# Mutating a nanobody against a DUF497 protein

The target was a DUF497-containing protein from Alphaproteobacteria, or possibly one domain of it.

Target sequence: MFLTEFEWDESKRLSNIDKHGIDFEDAIEVFLSPLIVAARSMGDEERHIAVGTAAGHVIAVVYTMRSGRCRVISARKARTNERKAYHAQVLGRHSSGTNGLEQG

Starting nanobody, numbered sequentially along the chain: QVQLQESGGGLVQPGGSLRLSCAASGLTGSIIAMSWYRQAPGKERELVATTNVEKGTIQYADSVKGRFTISRDNAKNTVSLQMNSLKPEDTAVYYCNLFYRNGRWEIQYWGQGTQVTVSS

Predicted complex (target, then binder):
């Protein structure tokens, strides 16, 4: 996915804050950092899941592409398997301090 | 691990030229696309040019067509942006962007950015 203009339903933005504690205006920061995108999205409209970092946390952003714009549908904390995939693909699972401590 | 190294930014007078370069290293899968983006102060980051390796296509932003040329050196996994007839409006931080496929994942990498300043 290429970085582009972002859009969303305002009522969905507000409900996402209430439900998940994440504002879409902050969530889109994932697209300005290393991220992974699942190569699968199903339904009448293709949906994608981007996993990346925003405000120091690994989050998952569900979005679709419409007329060259990225429509944000939801944003939530990344699940354990999503965080593991992110670290493996982006960081190569060798954050040097963490790897050393895990072996101790 | 994949790394991107950008070079070629600087200060140039209007009408001048610069050539940006971005080399990708540490690749263990396949490149989907390599692109240049730019971000001027107070503006959102925007696509300047992209070469889609999988589709074999090249695209440019309307504002740079005819002045900028994106090219890729297949042997070195390097993308370049030749910028001619530069205007003050081209002043921005230019970012290399790589889309890369590894198994079932598509991964985005960004360079650190290189400053291009067009001023008399």
């Amino acid at each position: 996915m290429f970085l582009t203009e972002f859009e969303w339903d305002e009522s969905k933005r507000l409900s996402n804050i209430d439900k998940h504690g994440i504002d879409f205006e902050d969530a889109i920061e994932v697209f300005l950092s290393p991220l992974i995108v699942a190569a699968r999205s199903m339904g009448d409209e293709e949906r994608h899941i981007a996993v990346g970092t925003a405000a120091g946390h690994v989050i998952a952003v569900v979005y679709t592409m419409r007329s060259g714009r990225c429509r944000v549908i939801s944003a939530r904390k990344a699940r354990t398997n999503e965080r593991k995939a992110y670290h493996a693909q982006v960081l190569g699972r060798h954050s040097s301090g963490t790897n050393g401590l895990e072996q101790g | 691990q994949v790394q991107l190294q950008e070079s070629g930014g600087g200060l140039v007078q209007p009408g001048g030229s610069l050539r940006l370069s971005c080399a990708a290293s540490g690749l263990t899968g396949s490149i989907i696309a390599m692109s240049w983006y730019r971000q001027a102060p107070g503006k959102e980051r925007e696509l300047v040019a992209t070469t889609n390796v999988e589709k074999g296509t090249i695209q440019y932003a309307d504002s740079v067509k005819g002045r900028f040329t994106i090219s890729r050196d297949n042997a070195k996994n390097t993308v370049s942006l030749q910028m001619n007839s530069l205007k003050p409006e081209d002043t921005a931080v230019y970012y290399c962007n790589l889309f890369y496929r590894n198994g079932r994942w598509e991964i985005q990498y960004w360079g650190q950015g290189t400053q291009v300043t067009v001023s008399s």

All structures and binding effects described here were computed, and none was measured.

## Round 1: phenylalanine 99 to tyrosine, isoleucine 107 to leucine

These two mutations in the nanobody's CDR3 loop reduced predicted binding. In the starting design, Phe99 lay against target Phe2, and Ile107 against target Ile36. The variant could not be placed reliably, so its contacts offered no explanation, and the starting design remained the parent sequence.

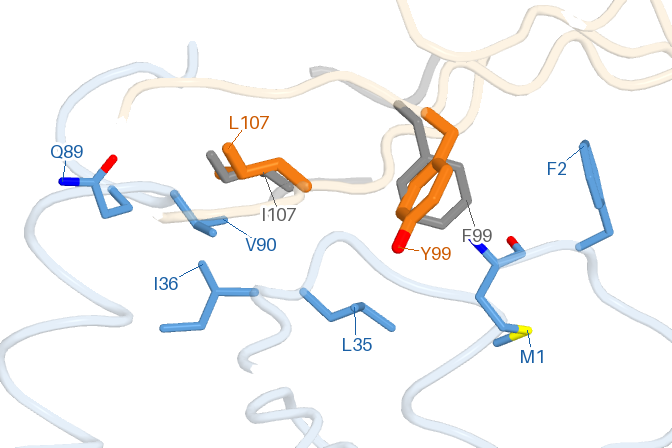
Phenylalanine 99 to tyrosine and isoleucine 107 to leucine, with old side chains gray, new ones orange and target residues, including Phe2 and Ile36, blue. Each close-up shows one of several predicted models, with close polar atoms joined by dashes; the text follows the consensus of the predictions, so the two can differ.

## Round 2: phenylalanine 99 to valine, glutamate 106 to arginine, tyrosine 109 to serine

The predicted loss was large. The nanobody's Glu106 had formed a backbone-to-backbone hydrogen bond with target Val37, while Tyr109 bonded to the backbone of target Gln89. With two rings removed and a charge reversed, no convincing complex emerged, and no single mutation could be blamed.

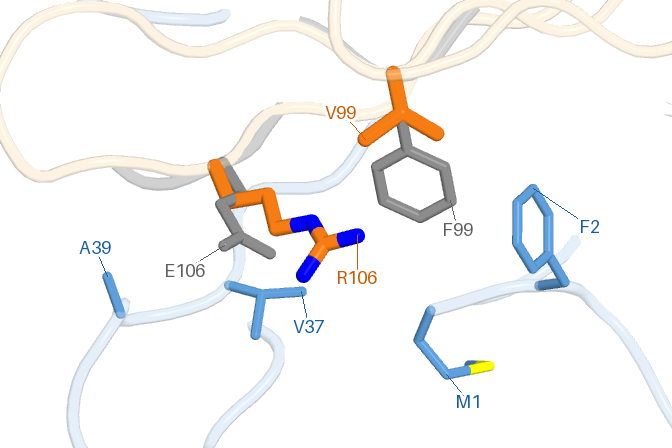
Glutamate 106 to arginine and phenylalanine 99 to valine, overlaid on the parent's pose near target Phe2 and Val37.

## Round 3: threonine 50 to valine, phenylalanine 99 to tyrosine, isoleucine 107 to valine

Predicted binding was essentially unchanged, and the parent sequence stayed. In CDR2, Val50 lost threonine's glancing contact with target Phe2. Tyr99 rested on target Met1 instead of Phe2, while Val107 still met target Ile36. Valine branches next to the backbone as isoleucine does, which may suit this spot better than round 1's leucine.

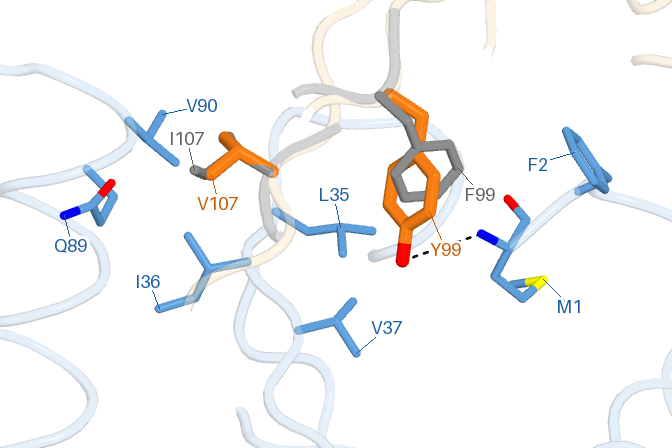
Isoleucine 107 to valine and phenylalanine 99 to tyrosine, near target Met1, Phe2 and Ile36.

## Round 4: arginine 104 to serine, isoleucine 107 to methionine, tyrosine 109 to valine

Predicted affinity was lower. The nanobody's Arg104 had paired its backbone with that of target Ala39, and the other two positions had engaged target Ile36 and Gln89. The new model was too uncertain to show which contacts survived.

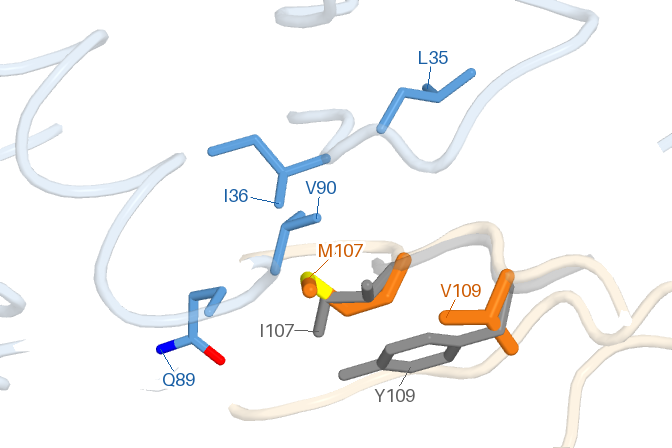
Isoleucine 107 to methionine and tyrosine 109 to valine, near target Ile36, Gln89 and Val90.

## Round 5: phenylalanine 99 to valine, asparagine 102 to threonine, tryptophan 105 to glycine

This combination was predicted to be very damaging. In CDR3, Trp105 had covered target Ile36, Ala38, Ala85 and Gln89, bridging a strand and a helix, and Asn102 had hydrogen-bonded to that same glutamine. Glycine has no side chain to fill the tryptophan's space, a plausible cause, although no dependable structure supported it.

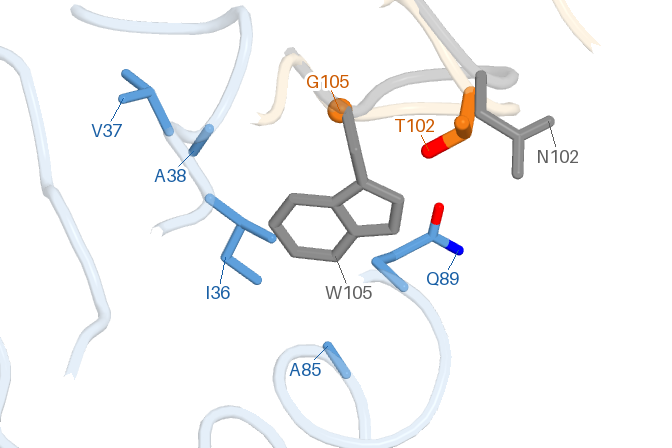
Tryptophan 105 to glycine and asparagine 102 to threonine, overlaid on the parent's pose near target Ile36, Ala85 and Gln89.

## Round 6: asparagine 102 to leucine

This mutation alone caused a large predicted loss. Leucine is close to asparagine in size but lacks its amide, so losing the hydrogen bond to target Gln89 may have been costly. With the variant's placement unresolved, a change in loop shape was also possible.

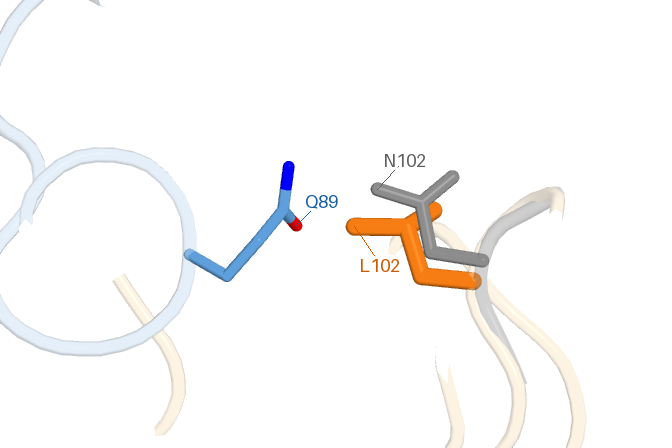
Asparagine 102 to leucine, beside target Gln89.

## Round 7: phenylalanine 99 to methionine, tryptophan 105 to leucine, glutamine 108 to leucine

Predicted binding was sharply reduced. The nanobody's Gln108 had hydrogen-bonded to the backbones of target Phe31 and Ser33, and held target Leu35 through both packing and a backbone bond. Its amide and two aromatic side chains disappeared together, leaving no trustworthy model to separate their effects.

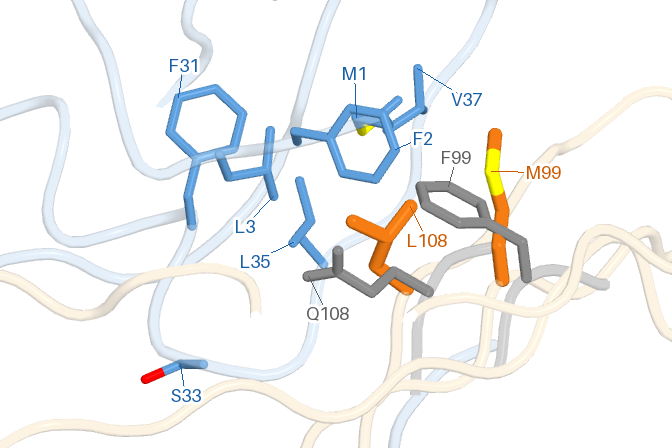
Glutamine 108 to leucine and phenylalanine 99 to methionine, near target Phe2, Phe31, Ser33 and Leu35.

## Round 8: phenylalanine 99 to methionine, glutamate 106 to alanine, isoleucine 107 to threonine

The predicted effect was strongly negative. These positions had met target Phe2, Val37 and Ile36, respectively. Threonine would bring a hydroxyl to a hydrophobic contact, but the variant's binding mode was too unclear to confirm that as the cause.

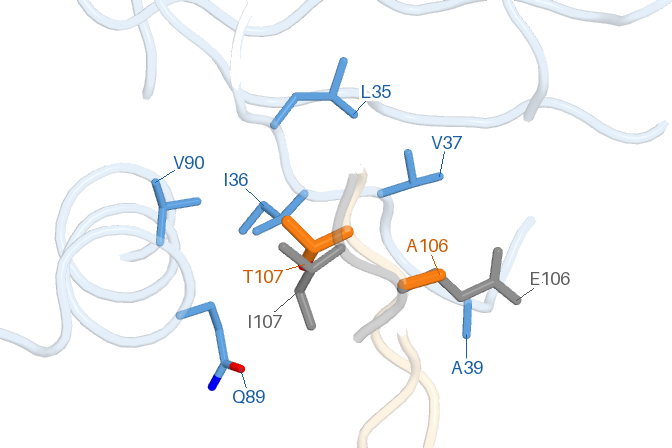
Glutamate 106 to alanine and isoleucine 107 to threonine, overlaid on the parent's pose near target Ile36 and Val37.

## Round 9: phenylalanine 99 to leucine, arginine 104 to isoleucine

The pair lowered predicted affinity. Leucine removed the ring that had met target Phe2, whereas isoleucine could in principle keep the backbone bond to target Ala39. Neither contact could be checked in the uncertain model.

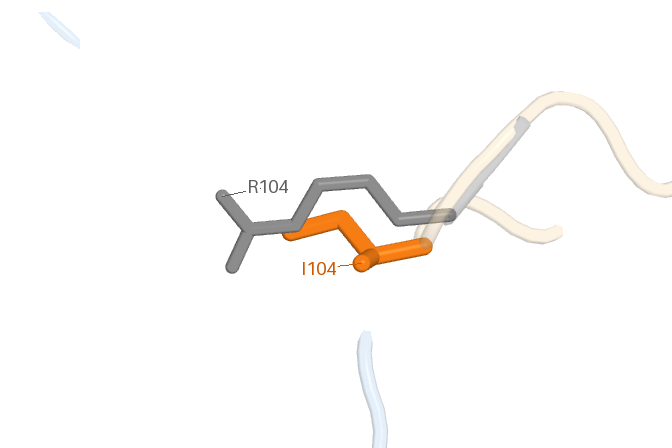
Arginine 104 to isoleucine, with no target residue close enough to draw.

## Round 10: phenylalanine 99 to serine, arginine 104 to lysine, tryptophan 105 to tyrosine

The result was a predicted loss, with no well-defined complex. Lysine kept the positive charge and tyrosine kept a ring, but the smaller side chains at 99 and 105 may have covered less of target Phe2 and the patch around target Ile36.

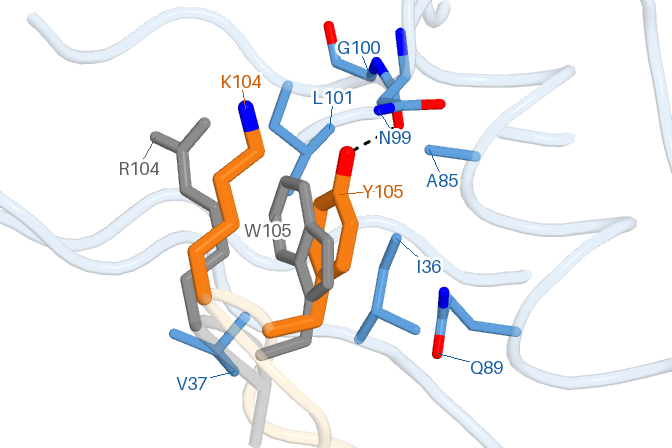
Tryptophan 105 to tyrosine and arginine 104 to lysine, near target Ile36, Ala85 and Gln89.

## Round 11: tryptophan 105 to threonine, tyrosine 109 to phenylalanine

Predicted affinity was far lower, and the starting design was still the parent sequence. The new contacts could not be established, but threonine seemed too small to span the target's strand and helix as tryptophan had.

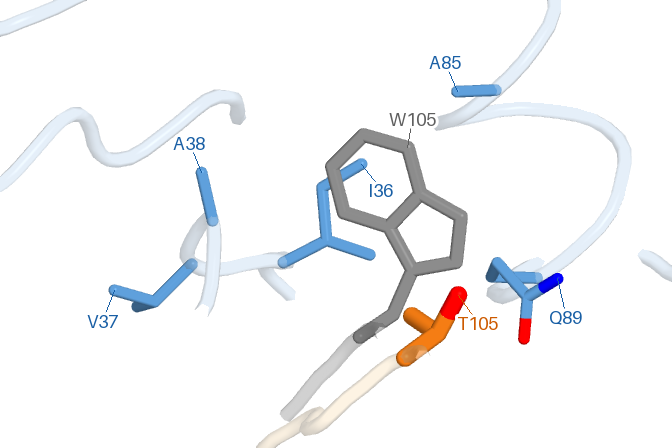
Tryptophan 105 to threonine, overlaid on the parent's pose near target Ile36, Ala38 and Ala85.

## Round 12: tyrosine 109 to phenylalanine

On its own, this mutation improved predicted binding and entered the parent sequence. The hydrogen bond to target Gln89's backbone gave way to hydrophobic contact with target Val90, and the nanobody's Ile107 gained contact with Gln89. The packing apparently outweighed the lost bond. This also traced round 11's loss to the replacement of Trp105.

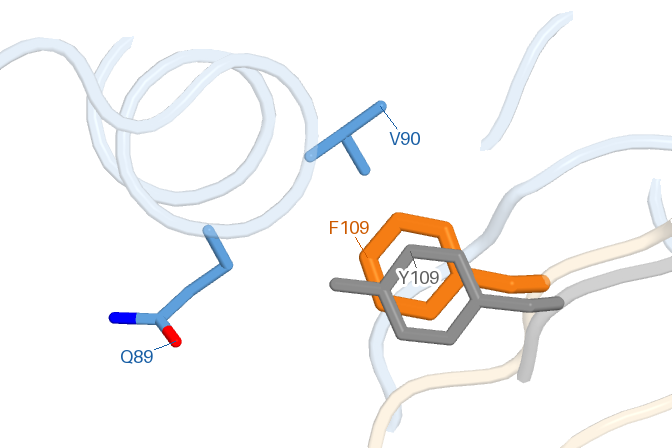
Tyrosine 109 to phenylalanine, beside target Gln89 and Val90.

## Round 13: glutamine 108 to phenylalanine

The mutation was predicted to be highly damaging. A phenyl ring cannot reproduce glutamine's hydrogen bonds to target Phe31 and Ser33, and it may have been too bulky and rigid beside target Leu35. No reliable arrangement was found.

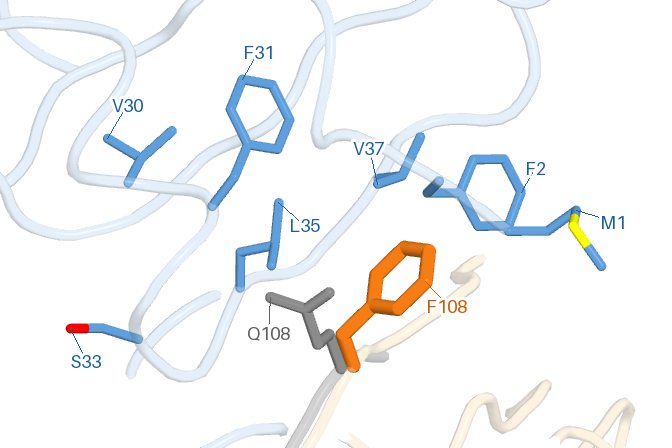
Glutamine 108 to phenylalanine, near target Phe31, Ser33 and Leu35.

## Round 14: isoleucine 107 to valine

Valine was predicted to be tolerated, with no clear gain, and was not kept. It preserved the contacts with target Ile36 and Gln89, suggesting that isoleucine's extra carbon contributed little. The nanobody's framework residue Leu47 also came to rest against target Phe2.

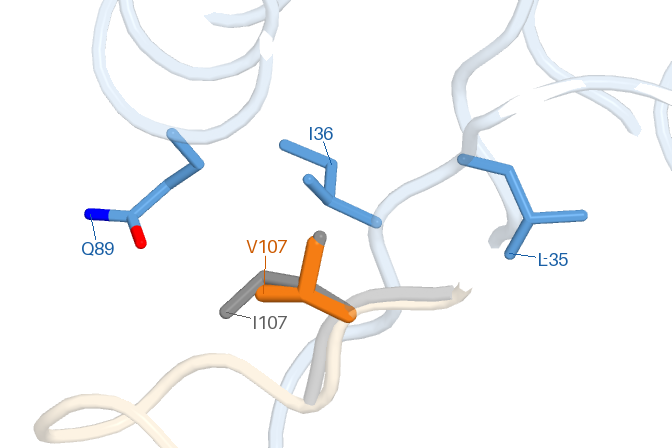
Isoleucine 107 to valine, beside target Leu35, Ile36 and Gln89.

## Round 15: isoleucine 107 to proline, glutamine 108 to methionine, phenylalanine 109 to leucine

Together these gave a predicted gain, and all three joined the parent sequence. Pro107 retained contact with target Ile36 and Gln89. Met108 gave up glutamine's side-chain hydrogen bonds but nestled against target Phe31 and Leu35, keeping the backbone bond to the latter. Leu109 met target Pro34 instead of Val90.

Elsewhere, the nanobody's Tyr37 gained packing with target Thr4, and its Phe99 and Glu106 with target Val37. Flexible methionine may fit this hydrophobic surface where phenylalanine did not, although the gain could not be assigned to any one mutation.

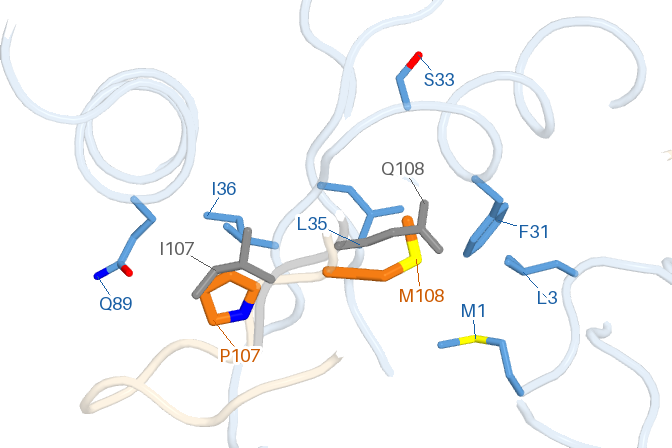
Glutamine 108 to methionine and isoleucine 107 to proline, near target Phe31, Leu35 and Ile36.

## Round 16: glycine 56 to asparagine, glutamate 106 to aspartate

Predicted affinity was higher, and both mutations were carried forward. Position 56, in CDR2, made no lasting target contact before or after. Asp106 kept the backbone bond to target Val37 but shed glutamate's packing against target Val37 and Ala39.

Meanwhile, the nanobody's Trp105 reached target Val51 and Glu82, and Met108 reached target Leu3. The shorter aspartate may have let the loop settle differently, though an indirect contribution from Asn56 could not be excluded.

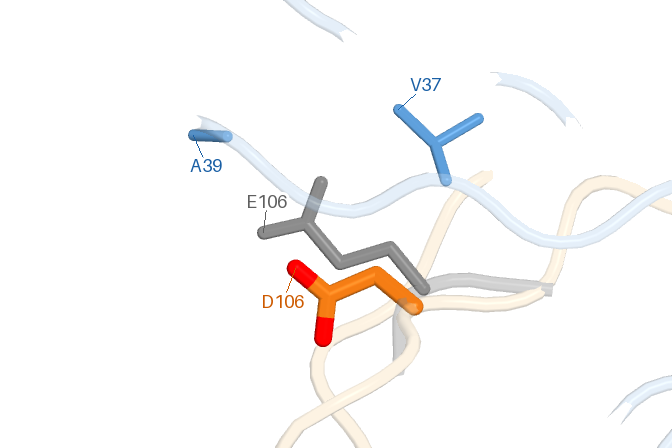
Glutamate 106 to aspartate, beside target Val37 and Ala39.

## Round 17: phenylalanine 99 to tyrosine, arginine 104 to isoleucine

The predicted effect was negative, so neither was kept. Tyr99 maintained contact with target Val37 and added target Met1, while position 104 only grazed target Val37 and Ala38 with either side chain. These contacts did not explain the loss.

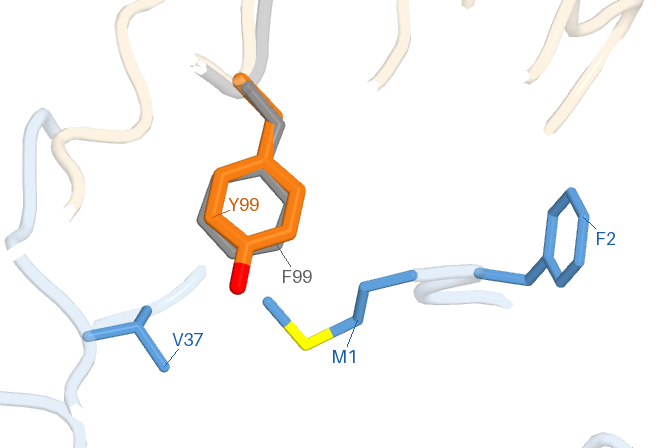
Phenylalanine 99 to tyrosine, near target Met1, Phe2 and Val37.

## Round 18: arginine 104 to isoleucine, proline 107 to valine

Predicted binding was about unchanged, and the parent sequence stood. Ile104 stayed peripheral, while Val107 touched target Gln89 as well as Ile36. The nanobody's Gln1, Met108 and Leu109 picked up target Leu91, Phe31 and Pro34, respectively, but the contacts gained in round 16 vanished, perhaps an even trade.

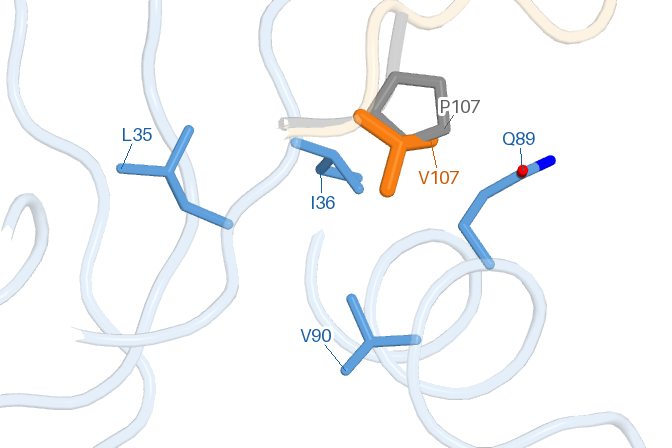
Proline 107 to valine, near target Ile36 and Gln89.

## The final design

The best design came from round 16, with predicted binding greatly improved over the start. It carried glycine 56 to asparagine, glutamate 106 to aspartate, isoleucine 107 to proline, glutamine 108 to methionine and tyrosine 109 to leucine.

Final sequence: QVQLQESGGGLVQPGGSLRLSCAASGLTGSIIAMSWYRQAPGKERELVATTNVEKNTIQYADSVKGRFTISRDNAKNTVSLQMNSLKPEDTAVYYCNLFYRNGRWDPMLWGQGTQVTVSS

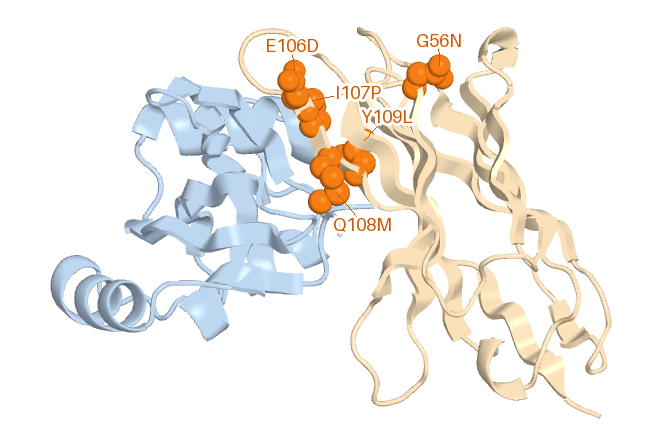
The final complex, with the target pale blue, the nanobody pale orange and side chains that differ from the start as orange spheres.

## What this target wants from a binder

The predictions favored a CDR3 that paired its backbone, at positions 106 and 108, with the target strand at Val37 and Leu35, and surrounded those bonds with hydrophobic packing. They favored a large tryptophan at 105, spanning target strand residues Ile36 to Ala38, Ile49 and Val51 and helix residues Glu82 and Ala85. The nanobody's Asn102 supplied a hydrogen bond to target Gln89, and Phe99 a nonpolar ring against target Val37. The framework also took part, though it was never mutated: Tyr37, Arg45 and Trp110 together engaged target Leu3, Thr4 and Phe31 to Ser33.

Along CDR3, the preferred combination was a short aspartate at 106, a compact proline or valine at 107, a flexible methionine at 108 and a hydrophobic leucine at 109, where phenylalanine also outdid tyrosine. The predictions argued most directly against leucine at 102, threonine at 105 and phenylalanine at 108. Every variant that replaced Trp105 or removed the ring at 99 also had lower predicted affinity, although each carried other mutations too.